# Fitting a helical minibinder to a nucleotidyltransferase domain

This site poses a mixed chemical problem. The target, a nucleotidyltransferase domain-containing protein, presents aromatic side chains that are costly to leave in water beside charged ones that are costly to bury unpaired. A 91-residue minibinder has to accommodate both.

Target: MTRDIQPLLRKIVEILVTEYQPERIILFGSRAYGESDRTSDIDLLILKETDKSFPKRWAEVCELTAEIVGTIPFSPLVITPAELEKRCAKGDQFFEEILTRGKVLYARRG

Starting binder: EEEEEEEEEAASPLTLDDYIEMMKRFKRTLDRFFAYQGRYGGGGDAEDNLEEFAEILEEMFARRNKNPKVRKAAIKRLRRAFEEFIRRRRQ

Here is the predicted structure of the unmutated complex.
Amino acid sequence: MTRDIQPLLRKIVEILVTEYQPERIILFGSRAYGESDRTSDIDLLILKETDKSFPKRWAEVCELTAEIVGTIPFSPLVITPAELEKRCAKGDQFFEEILTRGKVLYARRG
Amino acid sequence: EEEEEEEEEAASPLTLDDYIEMMKRFKRTLDRFFAYQGRYGGGGDAEDNLEEFAEILEEMFARRNKNPKVRKAAIKRLRRAFEEFIRRRRQ
Repeated sequence: MTRDIQPLLRKIVEILVTEYQPERIILFGSRAYGESDRTSDIDLLILKETDKSFPKRWAEVCELTAEIVGTIPFSPLVITPAELEKRCAKGDQFFEEILTRGKVLYARRG
Repeated sequence: EEEEEEEEEAASPLTLDDYIEMMKRFKRTLDRFFAYQGRYGGGGDAEDNLEEFAEILEEMFARRNKNPKVRKAAIKRLRRAFEEFIRRRRQ
């Protein structure tokens, strides 16, 4: 049972909302789908307007959350709204699974 | 002989092993991302992203570790880990 991560997820969301201001944060992967164990990644889809490269987005989020996350496996996938829309229009199964099976942790109003 | 102090800060940055693990997780996510993206749009996109990420990690580590000997050794190790990831991907 991996129940200890709920407080961690809440803190990660708080930091990102305050310091990064994403439009949406969705938990996906085994921790969202009920298949997790202690070694499972925290997989987050983070919807954010940005012109930075994919690796830079990942690193920025990791730096912002490093003190809270520590050694827990963490995989922040940052995608722009335009990129997500483009993938969904192509029927990208990876994103379709996230949007249908993921757990929304944060959504900006609107 | 003088004993080295364990003056690691409570808020100290990630260790070298932590950075290597971060690179592994990034690669795994890229593999999933590009596998779903489709059939073969652009060769090298995943490899380019992994290379850029490795460079970013080297810069992050260098910024937080000012000891030149520790920094140089750690960067070399990070670079080697990246090279191994690329080599395995091609095989």

All structures and outcomes here come from computation, with nothing measured. Each variant is compared with the working design, the best so far, and mutations always refer to the binder.

## Helix 1 and its surroundings

Q: L16V would impair predicted recognition of the target. True?

A: Not true; predicted recognition improves, and V16 joins the working design. Neither side chain at this helix 1 position touches the target steadily, so contacts do not explain the gain.

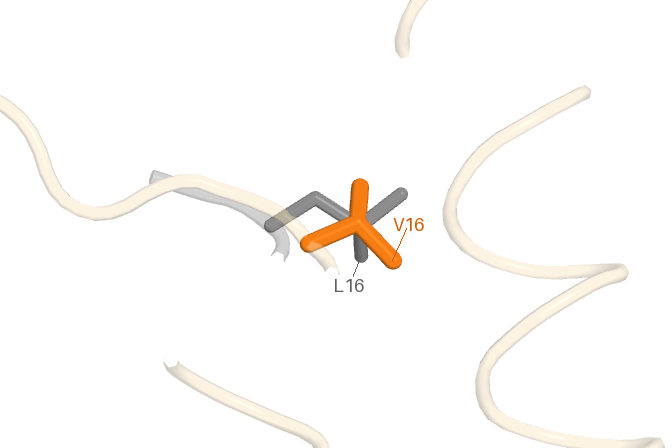
L16V, with no target residue close enough to draw; close-ups show old side chains gray, new ones orange and target residues blue. The close-ups each come from a single predicted structure, whose polar contacts are dashed; the description keeps to bonds found in a majority of the models.

Q: If we introduce T29F/E52M, what happens to binding?

A: Predicted binding falls sharply. In helix 1, F29 reaches beyond target W58 to L77 and F94, while M52 in helix 2 loses glutamate's polar bonds to target S53 and K56. The pose shifts, and binder R25 loses its hydrogen bond to the target F74 backbone. The ring may be too bulky, though either mutation could be responsible.

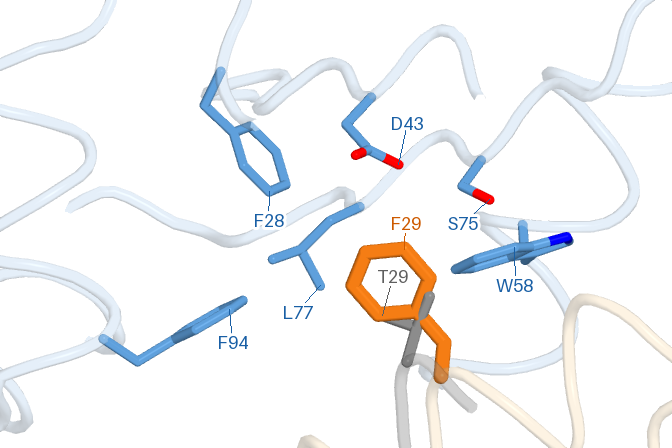
T29F among target W58, L77 and F94.

Q: Does D18N/Y36G/A54V tend to improve or spoil binding?

A: Neither, in the prediction. Glycine gives up Y36's packing against target D92 and Q93, which therefore seems dispensable. Binder residue 18 still only grazes target T71, and binder residue 54 has no steady contact.

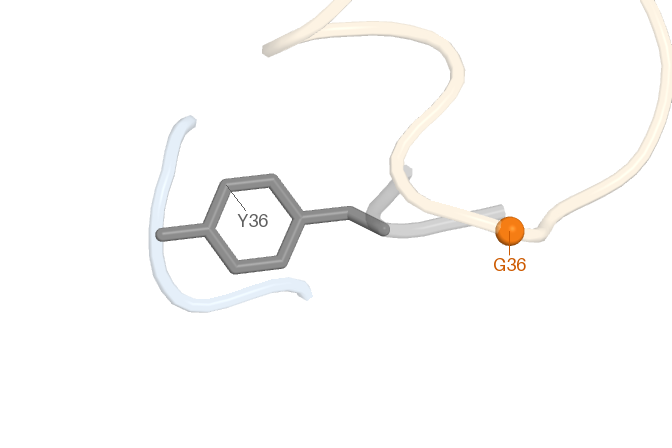
Y36G, with the old binder laid onto the new pose and no target residue close enough to draw.

Q: Should A11L/L14R bind worse than the working design?

A: No, it is expected to bind about as well. In the loop before helix 1, residue 11 loosens its contact with target E67, and R14 merely brushes target C62, A66 and G70, forming no salt bridge.

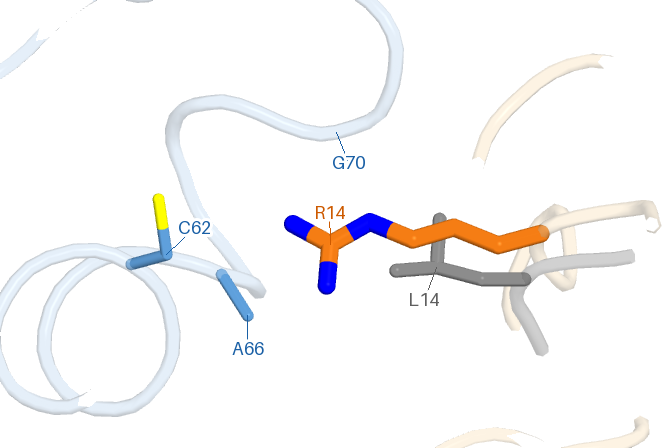
L14R near target C62, A66 and G70.

## The surface around target P55 and W58

Q: F26L would weaken predicted recognition. True?

A: True, severely. From helix 1, F26 lies against target F54, P55 and W58; with leucine, the binder finds no reliable placement. Leucine is hydrophobic too, so the ring's size and flat face probably matter.

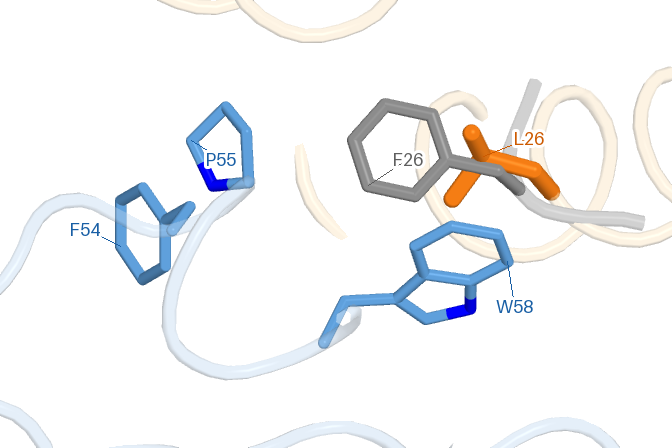
F26L beside target F54, P55 and W58.

Q: What happens to binding with F26N/E52A/I56V?

A: Predicted binding drops steeply, again without a credible pose. Polar asparagine replaces the ring, and helix 2 has shorter side chains where E52 and I56 met target P55 and K56. Given F26L, losing the ring may be explanation enough.

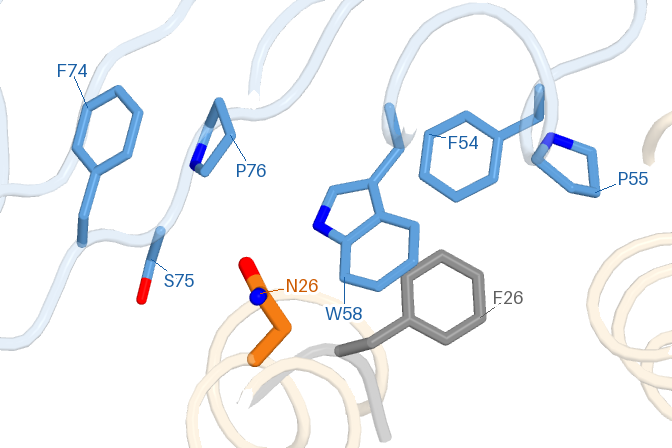
F26N near target F54, P55 and W58.

Q: Would R25H/F26M/N49Y improve binding or spoil it?

A: It is predicted to spoil it. H25 keeps target P73 but loses arginine's hydrogen bond to the F74 backbone. M26 holds only W58 of the ring's three partners. Y49 in helix 2 adds target F54 to its P55 contact, apparently too little to compensate.

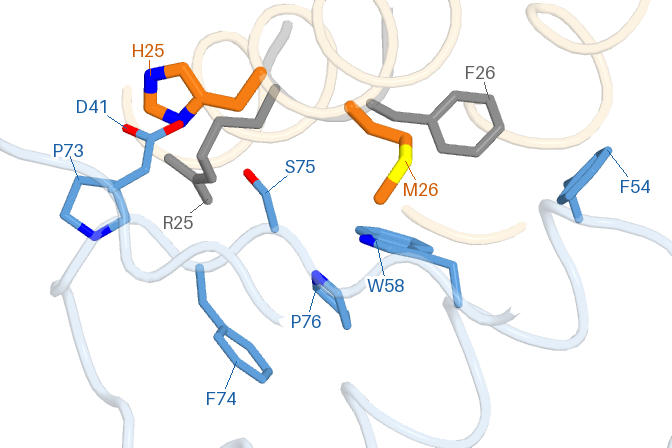
R25H and F26M near target W58, P73 and F74.

Q: Is T29N/F33I/F53A likely to bind worse than the working design?

A: No, it should bind better by prediction, and all three mutations carry forward. N29 moves from target W58 to L77. Also in helix 1, I33 packs against target F54 and L77 instead of F95, and its backbone hydrogen-bonds to target R87. In helix 2, A53 retains only target W58, which binder L57 now reaches too. Removing two rings may let the helices settle closer, but no mutation earns the credit alone.

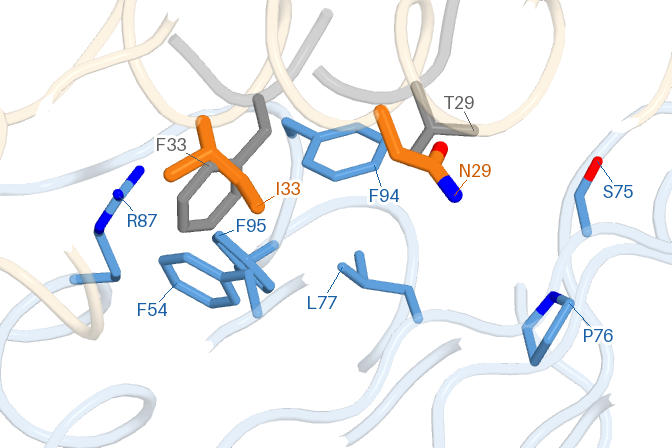
F33I and T29N near target F54, L77 and R87.

Q: N49L would impair modelled recognition. True?

A: Not true; modelled recognition holds steady. Both side chains rest against target P55, and the more hydrophobic one finds no additional partner.

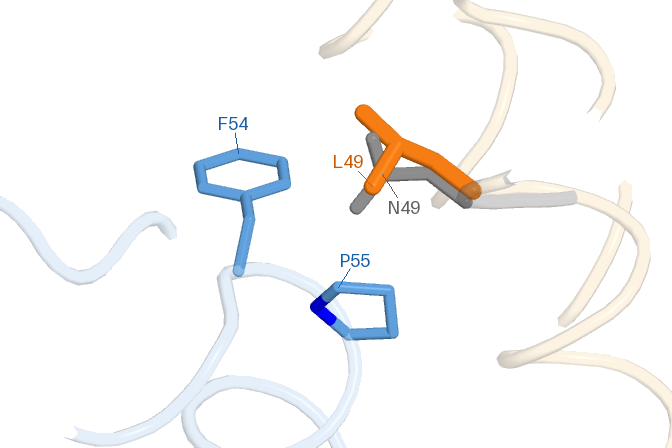
N49L beside target F54 and P55.

Q: Suppose we introduce I33A/I56L. How does binding respond?

A: Predicted binding increases, and both mutations are kept. A33 retains the backbone bond to target R87 and exchanges F54 and L77 for F95. L56 covers target P55, K56 and A59, as isoleucine did. Binder L30 and F34 now reach target F54, and N29 hydrogen-bonds to target S75, although binder E52 loses its salt bridge. Alanine plausibly makes room for its neighbours, and leucine suits a helix well.

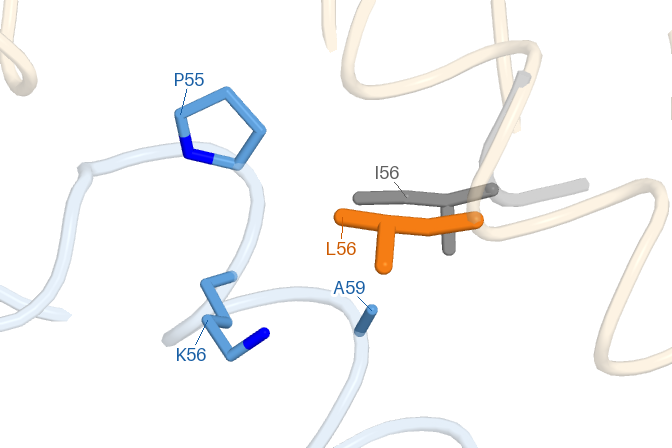
I56L against target P55, K56 and A59.

## The polar rim and the two contacting helices

Q: Does D18H/K66D help binding or harm it?

A: It seems to do neither in the model. H18 sits more fully against target T71, while the charge reversal at binder loop position 66 makes no steady contact. Binder R64 loses its salt bridge to target E67 without evident net cost.

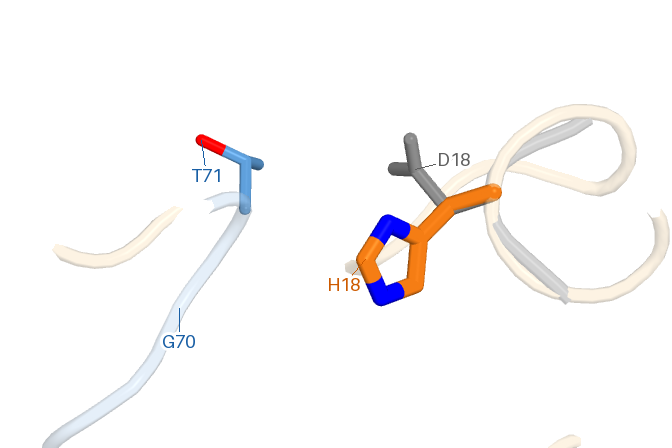
D18H beside target G70 and T71.

Q: Should we expect F26V/N29Q to bind worse than the working design?

A: Yes, far worse, as computed. V26 touches only target W58. The longer Q29 loses asparagine's hydrogen bond and just skims target D43, S75 and L77. Both changes plausibly loosen helix 1, and their effects cannot be separated.

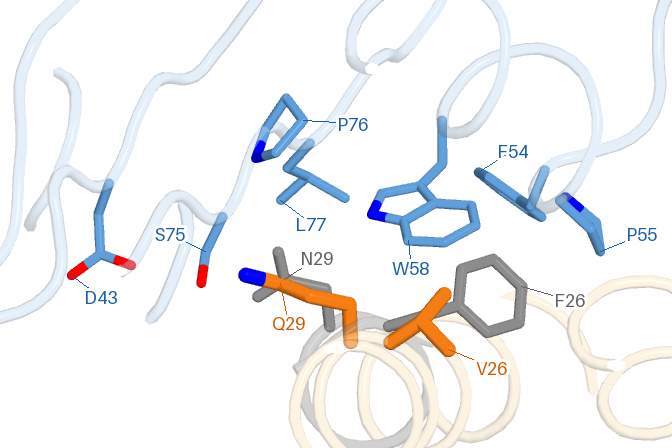
N29Q and F26V near target W58, S75 and L77.

Q: E59P/M60S/F82E would impair predicted recognition. True?

A: True, and greatly. S60 trades packing against target E63 for a hydrogen bond, but the pose shifts. Binder positions 59 and 82 make no steady target contact, so the damage may be structural: proline disrupts helix 2, and a charge replaces a hydrophobic ring in helix 3.

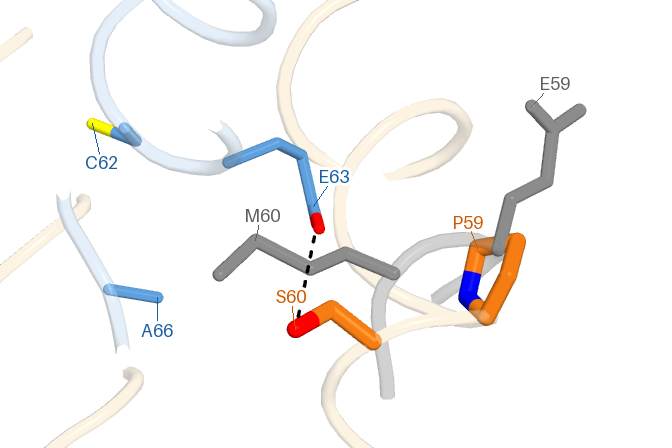
M60S and E59P near target C62, E63 and A66.

Q: What does E52T do to binding?

A: Predicted binding stays put. Threonine keeps the packing against target P55 and drops the hydrogen bond to target S53, which thus appears optional. In hindsight, this casts more suspicion on the ring in T29F/E52M.

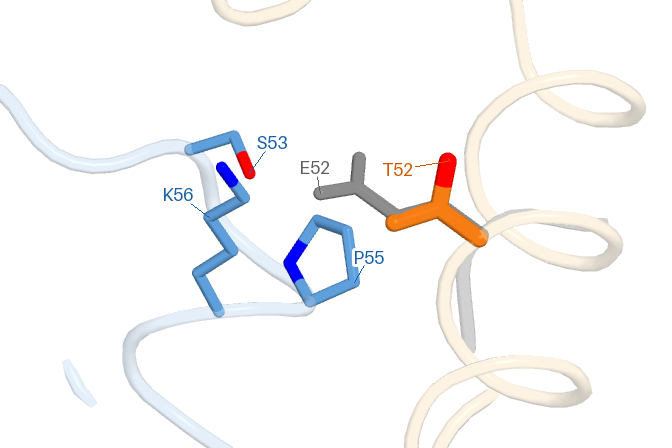
E52T near target S53, P55 and K56.

Q: Does R64P tend to improve or spoil binding?

A: It is predicted to spoil it badly. Arginine in helix 2 pairs with target E63 and E67, and proline reaches neither. Since the E67 bridge seemed expendable earlier, the loss of the E63 bridge or a distorted helix is the likelier cause.

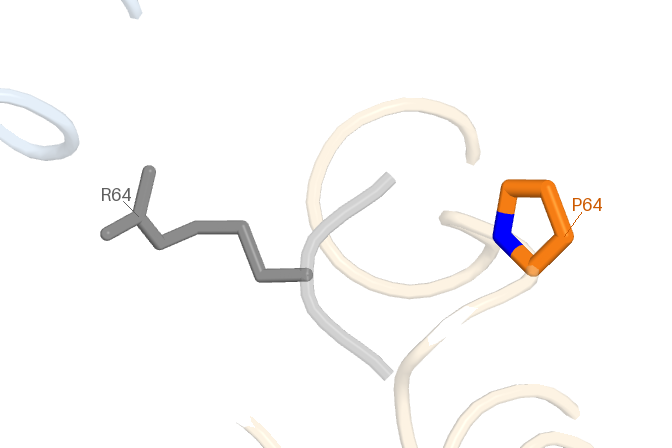
R64P, with the old binder laid onto the new pose and no target residue close enough to draw.

## Helix 1 and its flanking loops

Q: Should A11N/R25T/R32I bind worse than the working design?

A: Yes, predicted binding is weaker. T25 keeps target S75 but loses arginine's salt bridge to D41 and its packing against P73. I32 still meets target F94, and N11 grazes target E67. The lost charge and reach at 25 are a plausible cause, though not isolated.

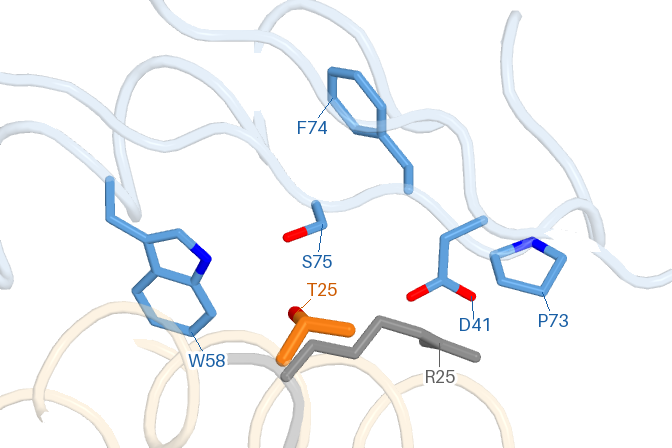
R25T near target D41, P73 and S75.

Q: L14M/L30I/R32F would weaken predicted recognition. True?

A: True, by a wide margin. M14 lets go of target T71, while I30 and F32 keep their respective target partners, F54 and F94. Binder N29 loses its hydrogen bond to target S75, and A33 leaves target F95. The altered shapes may unseat helix 1.

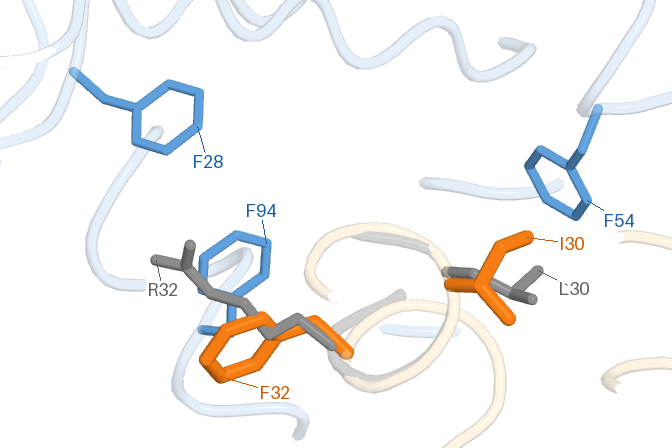
R32F and L30I near target F28, F54 and F94.

Q: And if we introduce D18H/G38S/A54V?

A: Predicted binding is essentially unchanged. H18 again leans on target T71, and binder R64 again loses target E67. Binder loop position 38 and helix 2 position 54 have no steady target contact before or after.

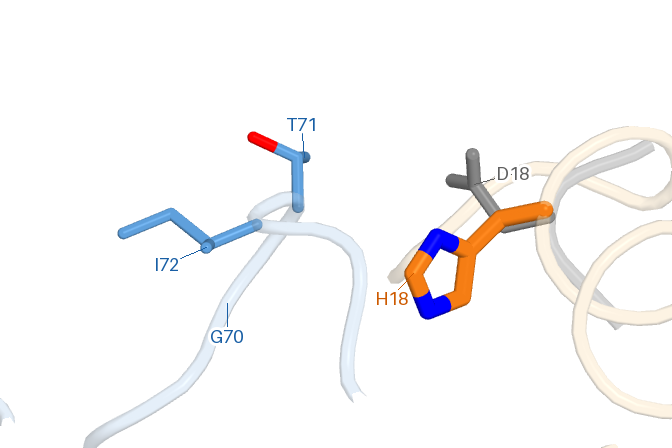
D18H near target G70, T71 and I72.

## The whole interface

The best design overall carries L16V/T29N/F33A/F53A/I56L. It has a confidently modelled interface and is predicted to bind far better than the starting binder.

Final binder: EEEEEEEEEAASPLTVDDYIEMMKRFKRNLDRAFAYQGRYGGGGDAEDNLEEAAELLEEMFARRNKNPKVRKAAIKRLRRAFEEFIRRRRQ

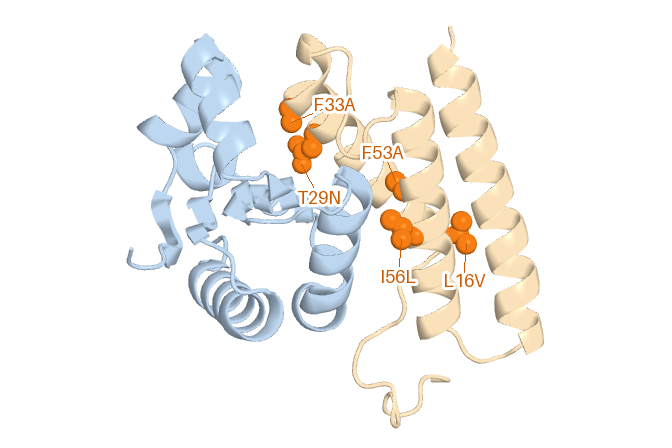
The final complex, with the target pale blue, the binder pale orange and side chains that differ from the start as orange spheres.

The predictions favor phenylalanine at binder position 26, against target F54, P55 and W58, with hydrophobic L30, F34, L56 and L57 around it. They also favor compact residues nearby, although these were tested only in combinations: asparagine at 29 to bond with target S75, and alanine at 33 and 53. At the acidic edges, they favor arginine at 25 for target D41 and at 64 for target E63, supported in the final model by binder R28 and R63.

Binder positions 18, 36, 49, 52 and 54 appear more forgiving. The predictions argue against replacing F26, enlarging residue 29, removing those edge arginines or putting proline in helix 2. Extra hydrophobic bulk seems no substitute for a close fit.